User: I'm looking at a 63-residue minibinder against proteasome assembly chaperone 4 from Galerucinae, a group of leaf beetles. The chain shown may be one domain of the protein.
Target sequence: MTKTSGEQHIEYVPSKLLTNIFQLDVLERKITCQVIKMKDSVIIYVNENDTPEFNNLALAMKDRYSSEPISTVLVGDFNEDFSKNTTSKLCKKLNKVVFLSCNVSQDRLLMPLLEKQIYEKIKSSPDMF
Starting binder: SKAELLKELFDDLKDNNFPPFKGIEADIYEEGDELVVEVKGDEGSKSAKAAIIILKHMKKQLD

Here is the predicted structure of the unmutated complex.
């Protein structure tokens, strides 16, 4: 972790915003995850195809009254319970504010496995988040 | 300024094809303590809405 806050030569320090890209193989589908890591939050974009779609954005953050995070849909279809639920689980796992955009075909077999593989990536490479 | 840093980051994210920023043109500046993001074109698109939300969040992370 760098602690330069823009005190040295220049006040701007882009190293406080880190970007990471990785791929997962889930049910023989290649899924790309792009992560913007920030100090107290993370933005995760998930897609399957070469054409970048941006269909939704969900937010989750810690709740002061409950062990379960608060989540909401900021952009896109407000009836996508899976996006809210996944975002909440990621928030709890990472202990950070999480923005999630999930742009894969919703498949009841795929989504739990995708979620699990993202968890394994967090465990094996926590510095990416 | 923080707006100049955010404009550089925005342009870098666009050049690296991060989806809410890819294909979005915007002017980014500060009015007082607020970040203003003026999207050129369809500011009501899902990508534009998300980009504005994320940029304002990024500004808070720099504070």
How does the starting design sit?

Reply: Two helices and the loop after the first one do the work. From helix 1, the binder's Leu9 reaches the target's Leu17 and Leu13 reaches Ile36. In the loop, Phe18 lies over the target's Thr19, Ile21 and Gln34, Pro19 meets Tyr45 and Pro52, and Pro20 meets Phe54. Helix 2 supplies the rest: Lys46 against Asn55 and Val75, Ala50 against Phe54, Ile53 against Leu74, Ile54 against Ile43. Near its end, His57 sits among Met38, Ser41 and Phe99 and hydrogen-bonds to Ser41, while Gln61 covers Met38 and hydrogen-bonds to the backbone of Lys39 and Asp40. So the site is mostly greasy, with a few polar spots. The structures and the binding outcomes here are all computer estimates; none has been measured.

User: Start with helix 2. The binder's Met58 only grazes the target's Ile36, Met38 and Ile43. Would you expect M58I to loosen this binder's hold on the target?

Reply: Yes, it is predicted to loosen, so the starting design remains the current lead. Ile58 settles more firmly against the target's Met38, yet the prediction still falls. One possible reason is that isoleucine's stiffer, branched chain fits less easily there than flexible methionine.

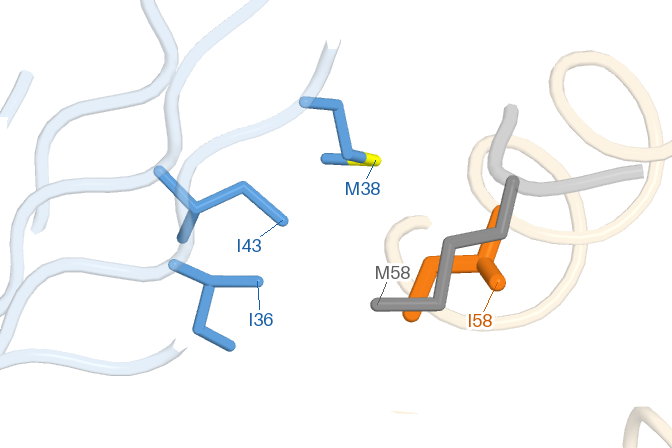
M58I on the binder, with the old side chain in gray, the new one in orange and the target's Ile36, Met38 and Ile43 in blue. Each close-up shows one of several predicted models, with close polar atoms joined by dashes; the text goes by what most predictions agree on, which may be fewer bonds.

User: Next, P19I + L35I + V37G. Pro19 is the loop residue touching the target's Tyr45 and Pro52; Leu35 and Val37 are on strand 2 with no steady target contact. Quick q: does this trio make the binder bind the target better?

Reply: No, it is predicted to bind worse, and the current lead stays. Ile19 does gain something: its backbone hydrogen-bonds to the target's Gln34, and its side chain meets Ile36 and Tyr45, though Pro52 is lost. The cost may lie in the strand, where glycine removes valine's greasy side chain, but the three substitutions came together and can't be separated.

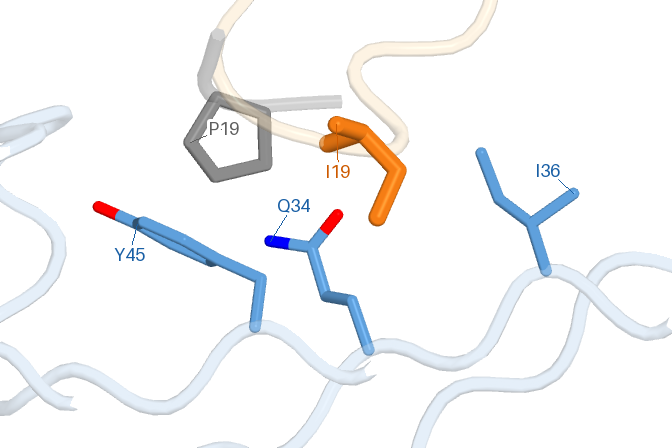
P19I, with the old binder laid onto the new pose, near the target's Gln34, Ile36 and Tyr45.

User: Now F10Y + D12S + L35I. Phe10 and Asp12 are on helix 1, Leu35 on strand 2, and none has a steady target contact. Any binding benefit from that set?

Reply: None predicted; it's a serious liability, far worse than the current lead, which is kept. The new residues don't touch the target either, but the whole pose shifts, and Leu62 now reaches the target's Leu17. The damage probably comes through the binder's own fold or placement, since no direct contact was there to lose. Which substitution is responsible is unclear.

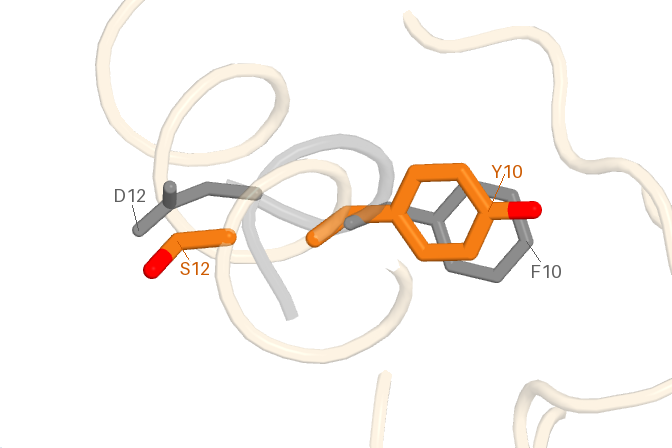
F10Y and D12S on helix 1, with no target residue close enough to be drawn.

User: What about L5I + S47N + M58L? Leu5, on helix 1, has no steady contact, Ser47 brushes the target's Phe54, and Met58 is the residue we've already met. Would you expect this round to loosen the binder's hold?

Reply: Yes, a looser hold is predicted, and the current lead is unchanged. The pose moves. Ile5 just reaches the target's Tyr12, Asn47 sits more fully against Phe54, and Leu58 against Met38. On paper that is more contact, so the contacts don't explain the drop, and the blame can't be assigned to one substitution.

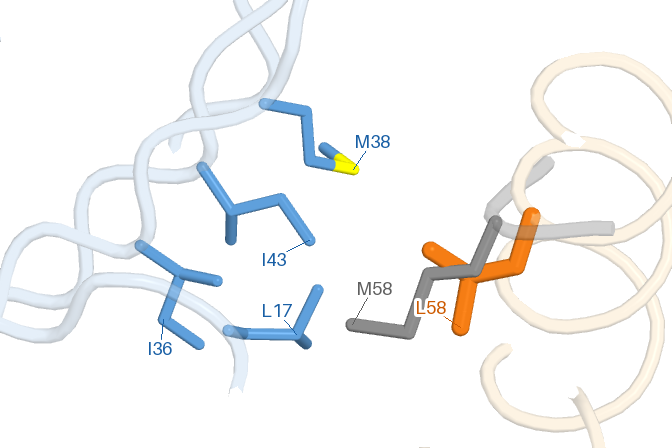
M58L, with the target's Leu17, Ile36, Met38 and Ile43.

User: Then His57 on helix 2, which nestles among the target's Met38, Ser41 and Phe99 and hydrogen-bonds to Ser41. Quick q: does H57R make the binder bind better?

Reply: No, worse binding is predicted, and the current lead holds. Arg57 keeps the hydrogen bond to the target's Ser41 and still lies along Met38 and Phe99, adding Val97. A likely reason is that arginine brings a full positive charge into a largely greasy patch, where it is costly to bury.

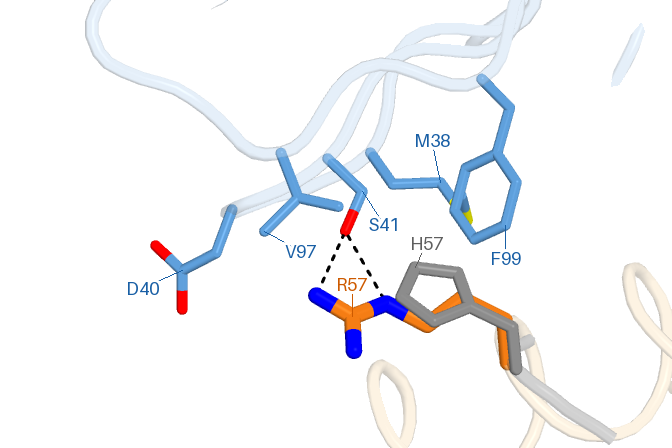
H57R, with the target's Met38, Asp40, Ser41, Val97 and Phe99.

User: Back to Met58, with its light touch on the target's Ile36, Met38 and Ile43. Any binding benefit from M58L by itself?

Reply: No benefit; it is predicted to be a liability, and the current lead stays. Leu58 lies against the target's Leu17 and Met38, but neighbouring His57 loses its packing against Ser41. Perhaps the new shape crowds that neighbour. With this substitution tested alone, leucine looks no more welcome here than isoleucine did.

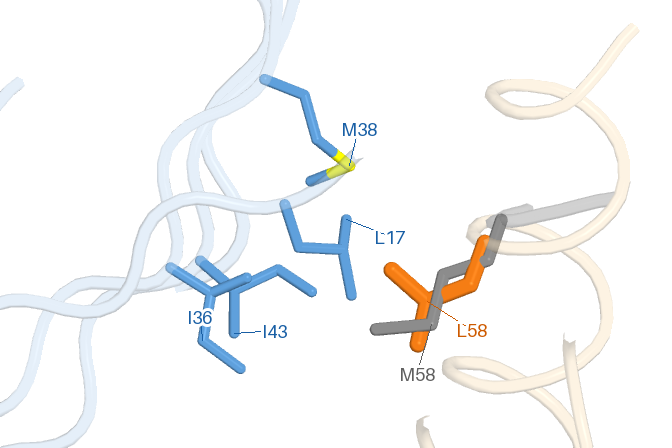
M58L as a single substitution, with the target's Leu17, Ile36, Met38 and Ile43.

User: The loop again: Pro20 rests on the target's Phe54. Would you expect P20M to loosen the hold?

Reply: Yes, it is predicted to loosen, and the current lead carries on. Met20 spreads over the target's Ile36, Ile43, Tyr45 and Phe54, so it touches far more than proline did. The extra contact evidently doesn't pay in the prediction. Perhaps rigid proline holds the loop in shape, while methionine is floppy and must be pinned down.

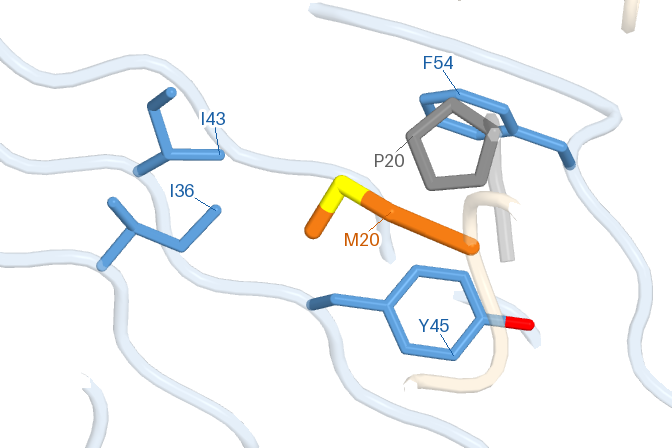
P20M, with the target's Ile36, Ile43, Tyr45 and Phe54.

User: Its neighbour Phe18 covers the target's Thr19, Ile21 and Gln34. Quick q: does F18P improve binding?

Reply: No, binding is predicted to get worse, so the current lead is retained. Pro18 only skims the target's Gln34; Thr19 and Ile21 are left uncovered. Leu13 picks up a contact with Leu17, which doesn't make up for it. The simplest inference is that the small proline ring can't replace the broad aromatic surface of phenylalanine.

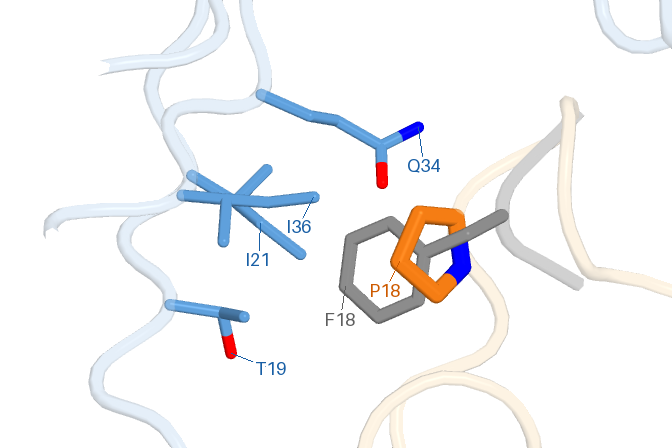
F18P, with the target's Thr19, Ile21, Gln34 and Ile36.

User: Suppose F18P comes with two more: F18P + P20A + K46N. Pro20 sits on the target's Phe54, and Lys46, on helix 2, lies along Asn55 and Val75. Any binding benefit?

Reply: None; the combination is predicted to be far worse, and the current lead is untouched. The pose shifts, taking Pro18 to the target's Tyr45. Ala20 stays on Phe54, and Asn46 keeps both old contacts and adds a hydrogen bond to the backbone of Asn55. Phe21 and Lys49 also find new partners in Phe54 and Val75. Losing the phenylalanine probably hurts, as it seemed to alone, but the shares of the other two are unknown.

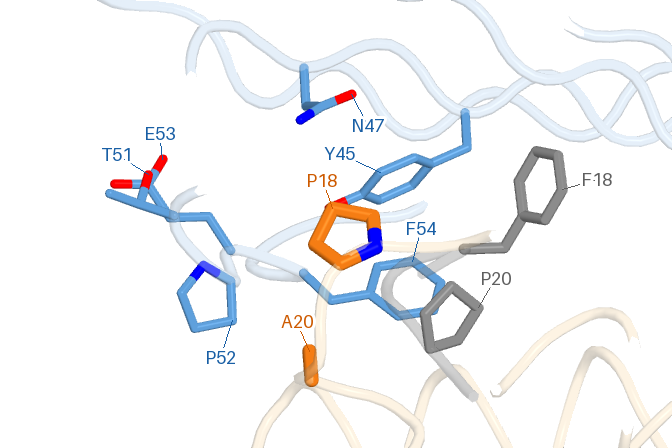
F18P and P20A, with the old binder laid onto the new pose, near the target's Tyr45, Asn47, Thr51, Pro52, Glu53 and Phe54.

User: Now a helix 2 residue without any steady target contact, Ile52. Would you expect I52K to loosen the hold?

Reply: No, it is predicted to tighten, and I52K becomes the current lead. Lys52 doesn't touch the target either. Nearby, though, Ser47 now shares a backbone-to-backbone hydrogen bond with the target's Phe54 and packs against it, as does Ala51. A plausible reason is that position 52 faces water, which suits a charged lysine better than a greasy isoleucine.

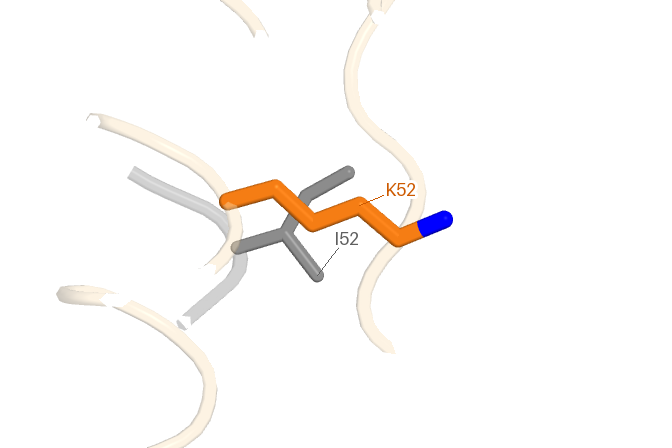
I52K on helix 2, with no target residue close enough to be drawn.

User: On that new lead, Phe18 lies against the target's Ile36, Tyr45 and Phe54, Ser47 has its two links to Phe54, and Leu62, near the end of helix 2, meets Val13. Quick q: does F18T + S47Y + L62I help?

Reply: No, it is predicted to bind far worse, and the I52K design stays as the current lead. Thr18 exchanges its greasy contacts for one hydrogen bond to the target's Gln34. Tyr47 still covers Phe54 but without the backbone bond, and Ile62 touches nothing steadily. The pose shifts too. Loss of greasy surface at 18 and 62 is a fair suspect, though the three can't be untangled.

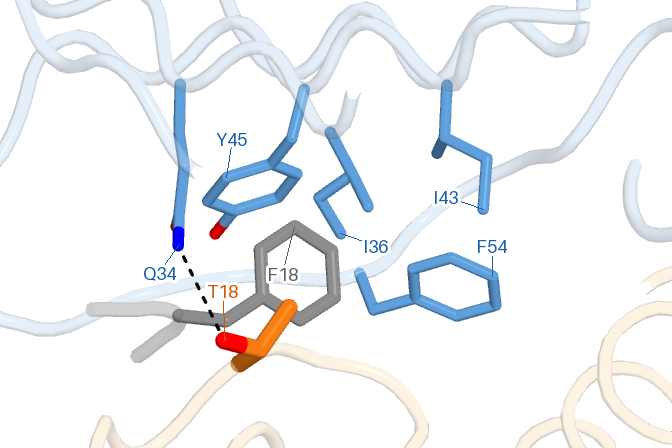
F18T, with the target's Gln34, Ile36, Ile43, Tyr45 and Phe54.

User: Next, L5F + A51N + Q61T. In the current lead, Leu5 meets the target's Val13 and Pro14, Ala51 meets Phe54, and Gln61 covers Met38. Any binding benefit?

Reply: None; a large loss is predicted, and the current lead stands. The modelled complex is too uncertain for any new contact to be trusted. Threonine is shorter than glutamine, asparagine is polar where alanine met an aromatic ring, and phenylalanine is bulkier than leucine; any of these might contribute, and the round can't say which.

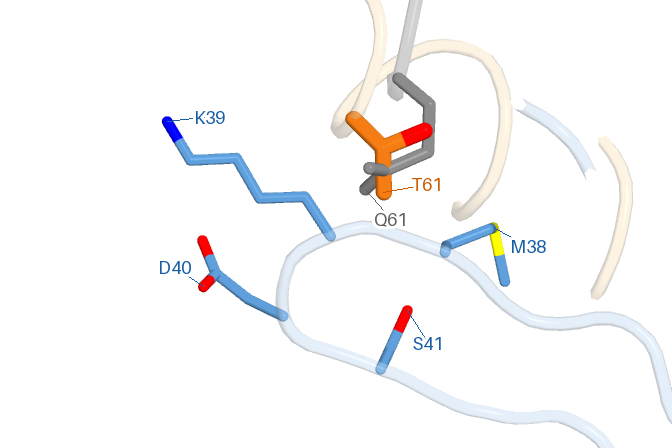
Q61T, with the target's Met38, Lys39, Asp40 and Ser41.

User: Phe10 on helix 1 still has no steady target contact. Would you expect F10Y, now alone, to loosen the binder?

Reply: Yes, and by a lot, according to the prediction; the current lead doesn't change. Tyr10 makes no steady contact itself, but the loop rearranges: Phe18 lets go of the target's Phe54, Pro19 swaps Gln34 for Tyr45, and Pro20 loses Tyr45. Phe10 may be buried inside the binder, where tyrosine's added polar hydroxyl would be unwelcome.

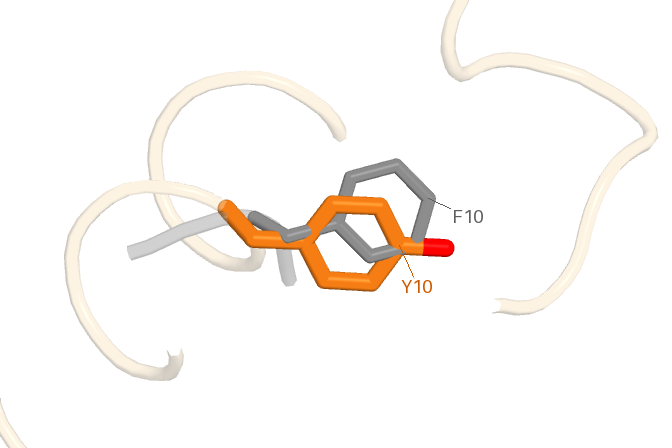
F10Y as a single substitution, with no target residue close enough to be drawn.

User: How about F18I + I53Y + L62Y? Phe18 touches the target's Ile36, Tyr45 and Phe54, Ile53 touches Leu57 and Leu74, and Leu62 touches Val13. Quick q: better binding?

Reply: No, far worse binding is predicted, and the current lead is kept. Ile18 holds only the target's Ile36. Tyr53 swaps Leu57 for Val75 while keeping Leu74, and Tyr62 moves to Lys39, hydrogen-bonding to its backbone. The pose shifts, and Ser47 loses its backbone bond to Phe54. Isoleucine's smaller, non-aromatic side chain may be part of the trouble at 18, but all three changed at once.

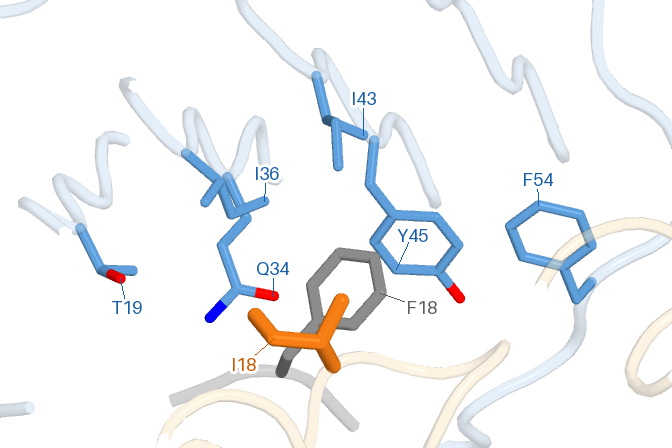
F18I, with the target's Thr19, Gln34, Ile36, Ile43, Tyr45 and Phe54.

User: Now P19I + L35I + S47Q. Pro19 currently lies against the target's Gln34 and Pro52, Leu35 touches nothing steadily, and Ser47 has its packing and backbone bond with Phe54. Any binding benefit?

Reply: Yes, a predicted benefit, and all three substitutions carry forward into the current lead, alongside I52K. The backbone of Ile19 hydrogen-bonds to the target's Gln34, and its side chain meets Tyr45 and Pro52. Gln47 stays on Phe54, though the backbone bond there is gone. Phe18 turns to Gln34, leaving Tyr45 and Phe54. Isoleucine's larger greasy surface may help at 19. P19I + L35I lost earlier in company with V37G, but on a different background, so neither the credit nor the earlier blame can be pinned down.

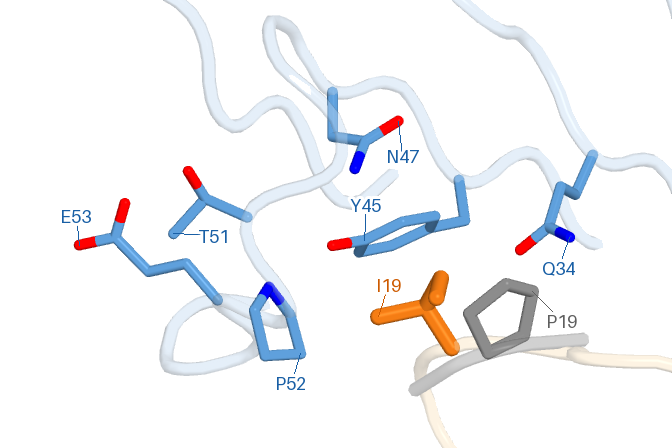
P19I, with the target's Gln34, Tyr45, Asn47, Thr51, Pro52 and Glu53.

User: With the lead changed, Phe10 is worth another look; it still has no steady target contact. Would you expect F10Y to loosen this version?

Reply: Yes, it is predicted to loosen, though the drop is not described as large this time. The current lead stays. No target contact changes noticeably, so the contacts don't explain it; a buried spot that dislikes tyrosine's hydroxyl remains a reasonable guess.

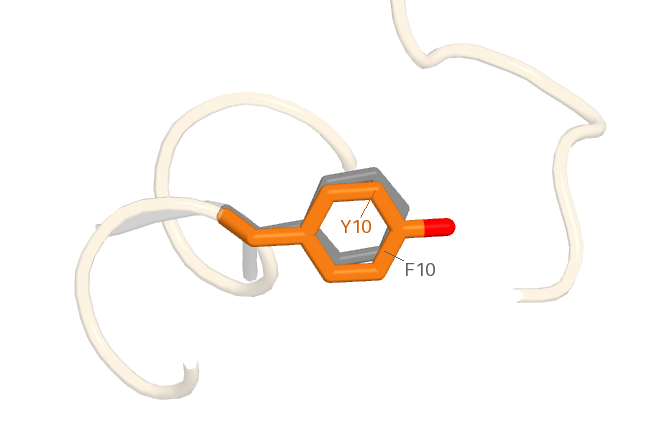
F10Y on the newer lead, with no target residue close enough to be drawn.

User: Lys46 on helix 2 lies along the target's Asn55 and Val75. Quick q: does K46G make the binder bind better?

Reply: No, it is predicted to bind far worse, and the current lead remains. Gly46 has only faint contact with the target's Phe54, Asn55 and Val75, while Ile19 gains a touch on Gln34. The likely reason is plain: glycine has no side chain with which to cover that edge of the site.

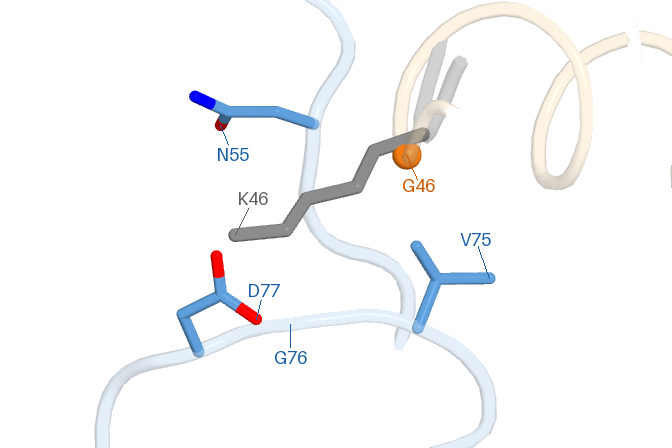
K46G, with the target's Asn55, Val75, Gly76 and Asp77.

User: In the loop, Lys22 just brushes the target's Pro52. Any binding benefit from K22V?

Reply: Yes, a benefit is predicted, and K22V joins the current lead. The contacts don't explain it. Val22 has no steady target contact, and a few others disappear: Leu9 with the target's Tyr12, Ala50 with Val75, and Ile54 with Phe54. Perhaps the lysine's charge was simply poorly placed, but that is a guess.

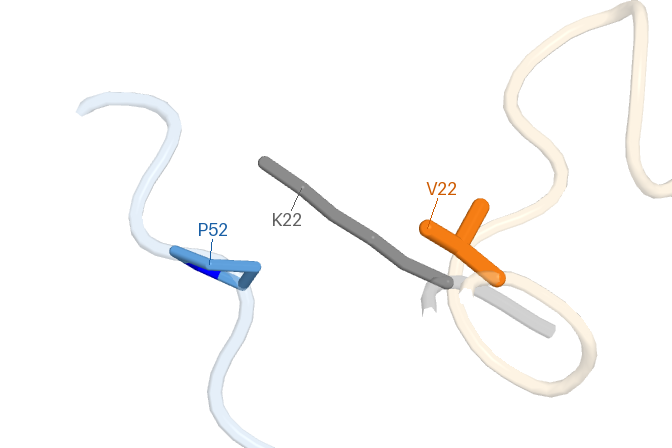
K22V, with the target's Pro52.

User: And L13M + I53R + Q61F? Leu13 meets the target's Ile36, Ile53 meets Leu57 and Leu74, and Gln61 covers Met38. Would you expect that to loosen the hold?

Reply: Yes, severely, by the prediction, so the current lead survives. The modelled complex is again too unsure for new contacts to be read. Arginine's charge set against two leucines is the likeliest problem, though the round doesn't isolate it.

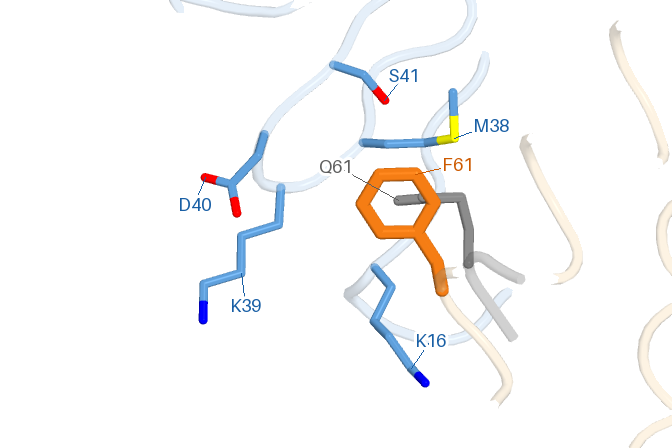
Q61F, with the target's Lys16, Met38, Lys39, Asp40 and Ser41.

User: So which design ends up best?

Reply: The one carrying P19I + K22V + L35I + S47Q + I52K, predicted to be far better than the start.
Final binder: SKAELLKELFDDLKDNNFIPFVGIEADIYEEGDEIVVEVKGDEGSKQAKAAKIILKHMKKQLD

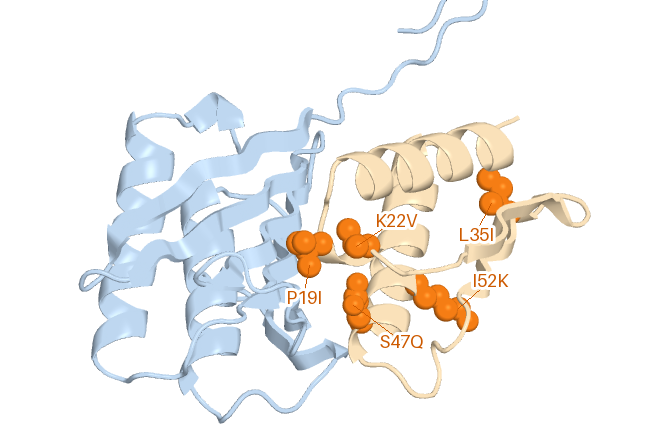
The whole final complex, with the target in pale blue, the binder in pale orange and the side chains that differ from the start as orange spheres.

User: What does this target want from a binder, then?

Reply: The predictions favor a greasy face with a few well-placed polar groups. In the loop, keep an aromatic at 18 over the target's Gln34 and Ile36: proline failed alone, and threonine and isoleucine failed in company. Isoleucine at 19 is promising beside Tyr45 and Pro52, but it won only as part of a set. Proline at 20, against Tyr45 and Phe54, beat methionine.

On helix 1, leucine at 13 serves Ile36. On helix 2, isoleucine at 53 suits Leu57 and Leu74, and isoleucine at 54 suits Ile43; at 53, tyrosine and arginine appeared only in losing groups. Position 46 wants a real side chain, with lysine the best seen, along Asn55 and Val75. Glutamine at 47 sits well on Phe54, again with shared credit. Histidine at 57 fits among Met38, Ser41 and Phe99 better than arginine, and glutamine at 61 covers Met38, its replacements having been tried only in groups.

Some positions matter with little or no contact. Phenylalanine at 10 and methionine at 58 are best left alone, while lysine at 52 and valine at 22 each helped by themselves. What to avoid is charge against the greasy patches, loss of side chain at the edge, and the assumption that more contact means a better binder: M58L and P20M both gained contact and were still predicted to be worse.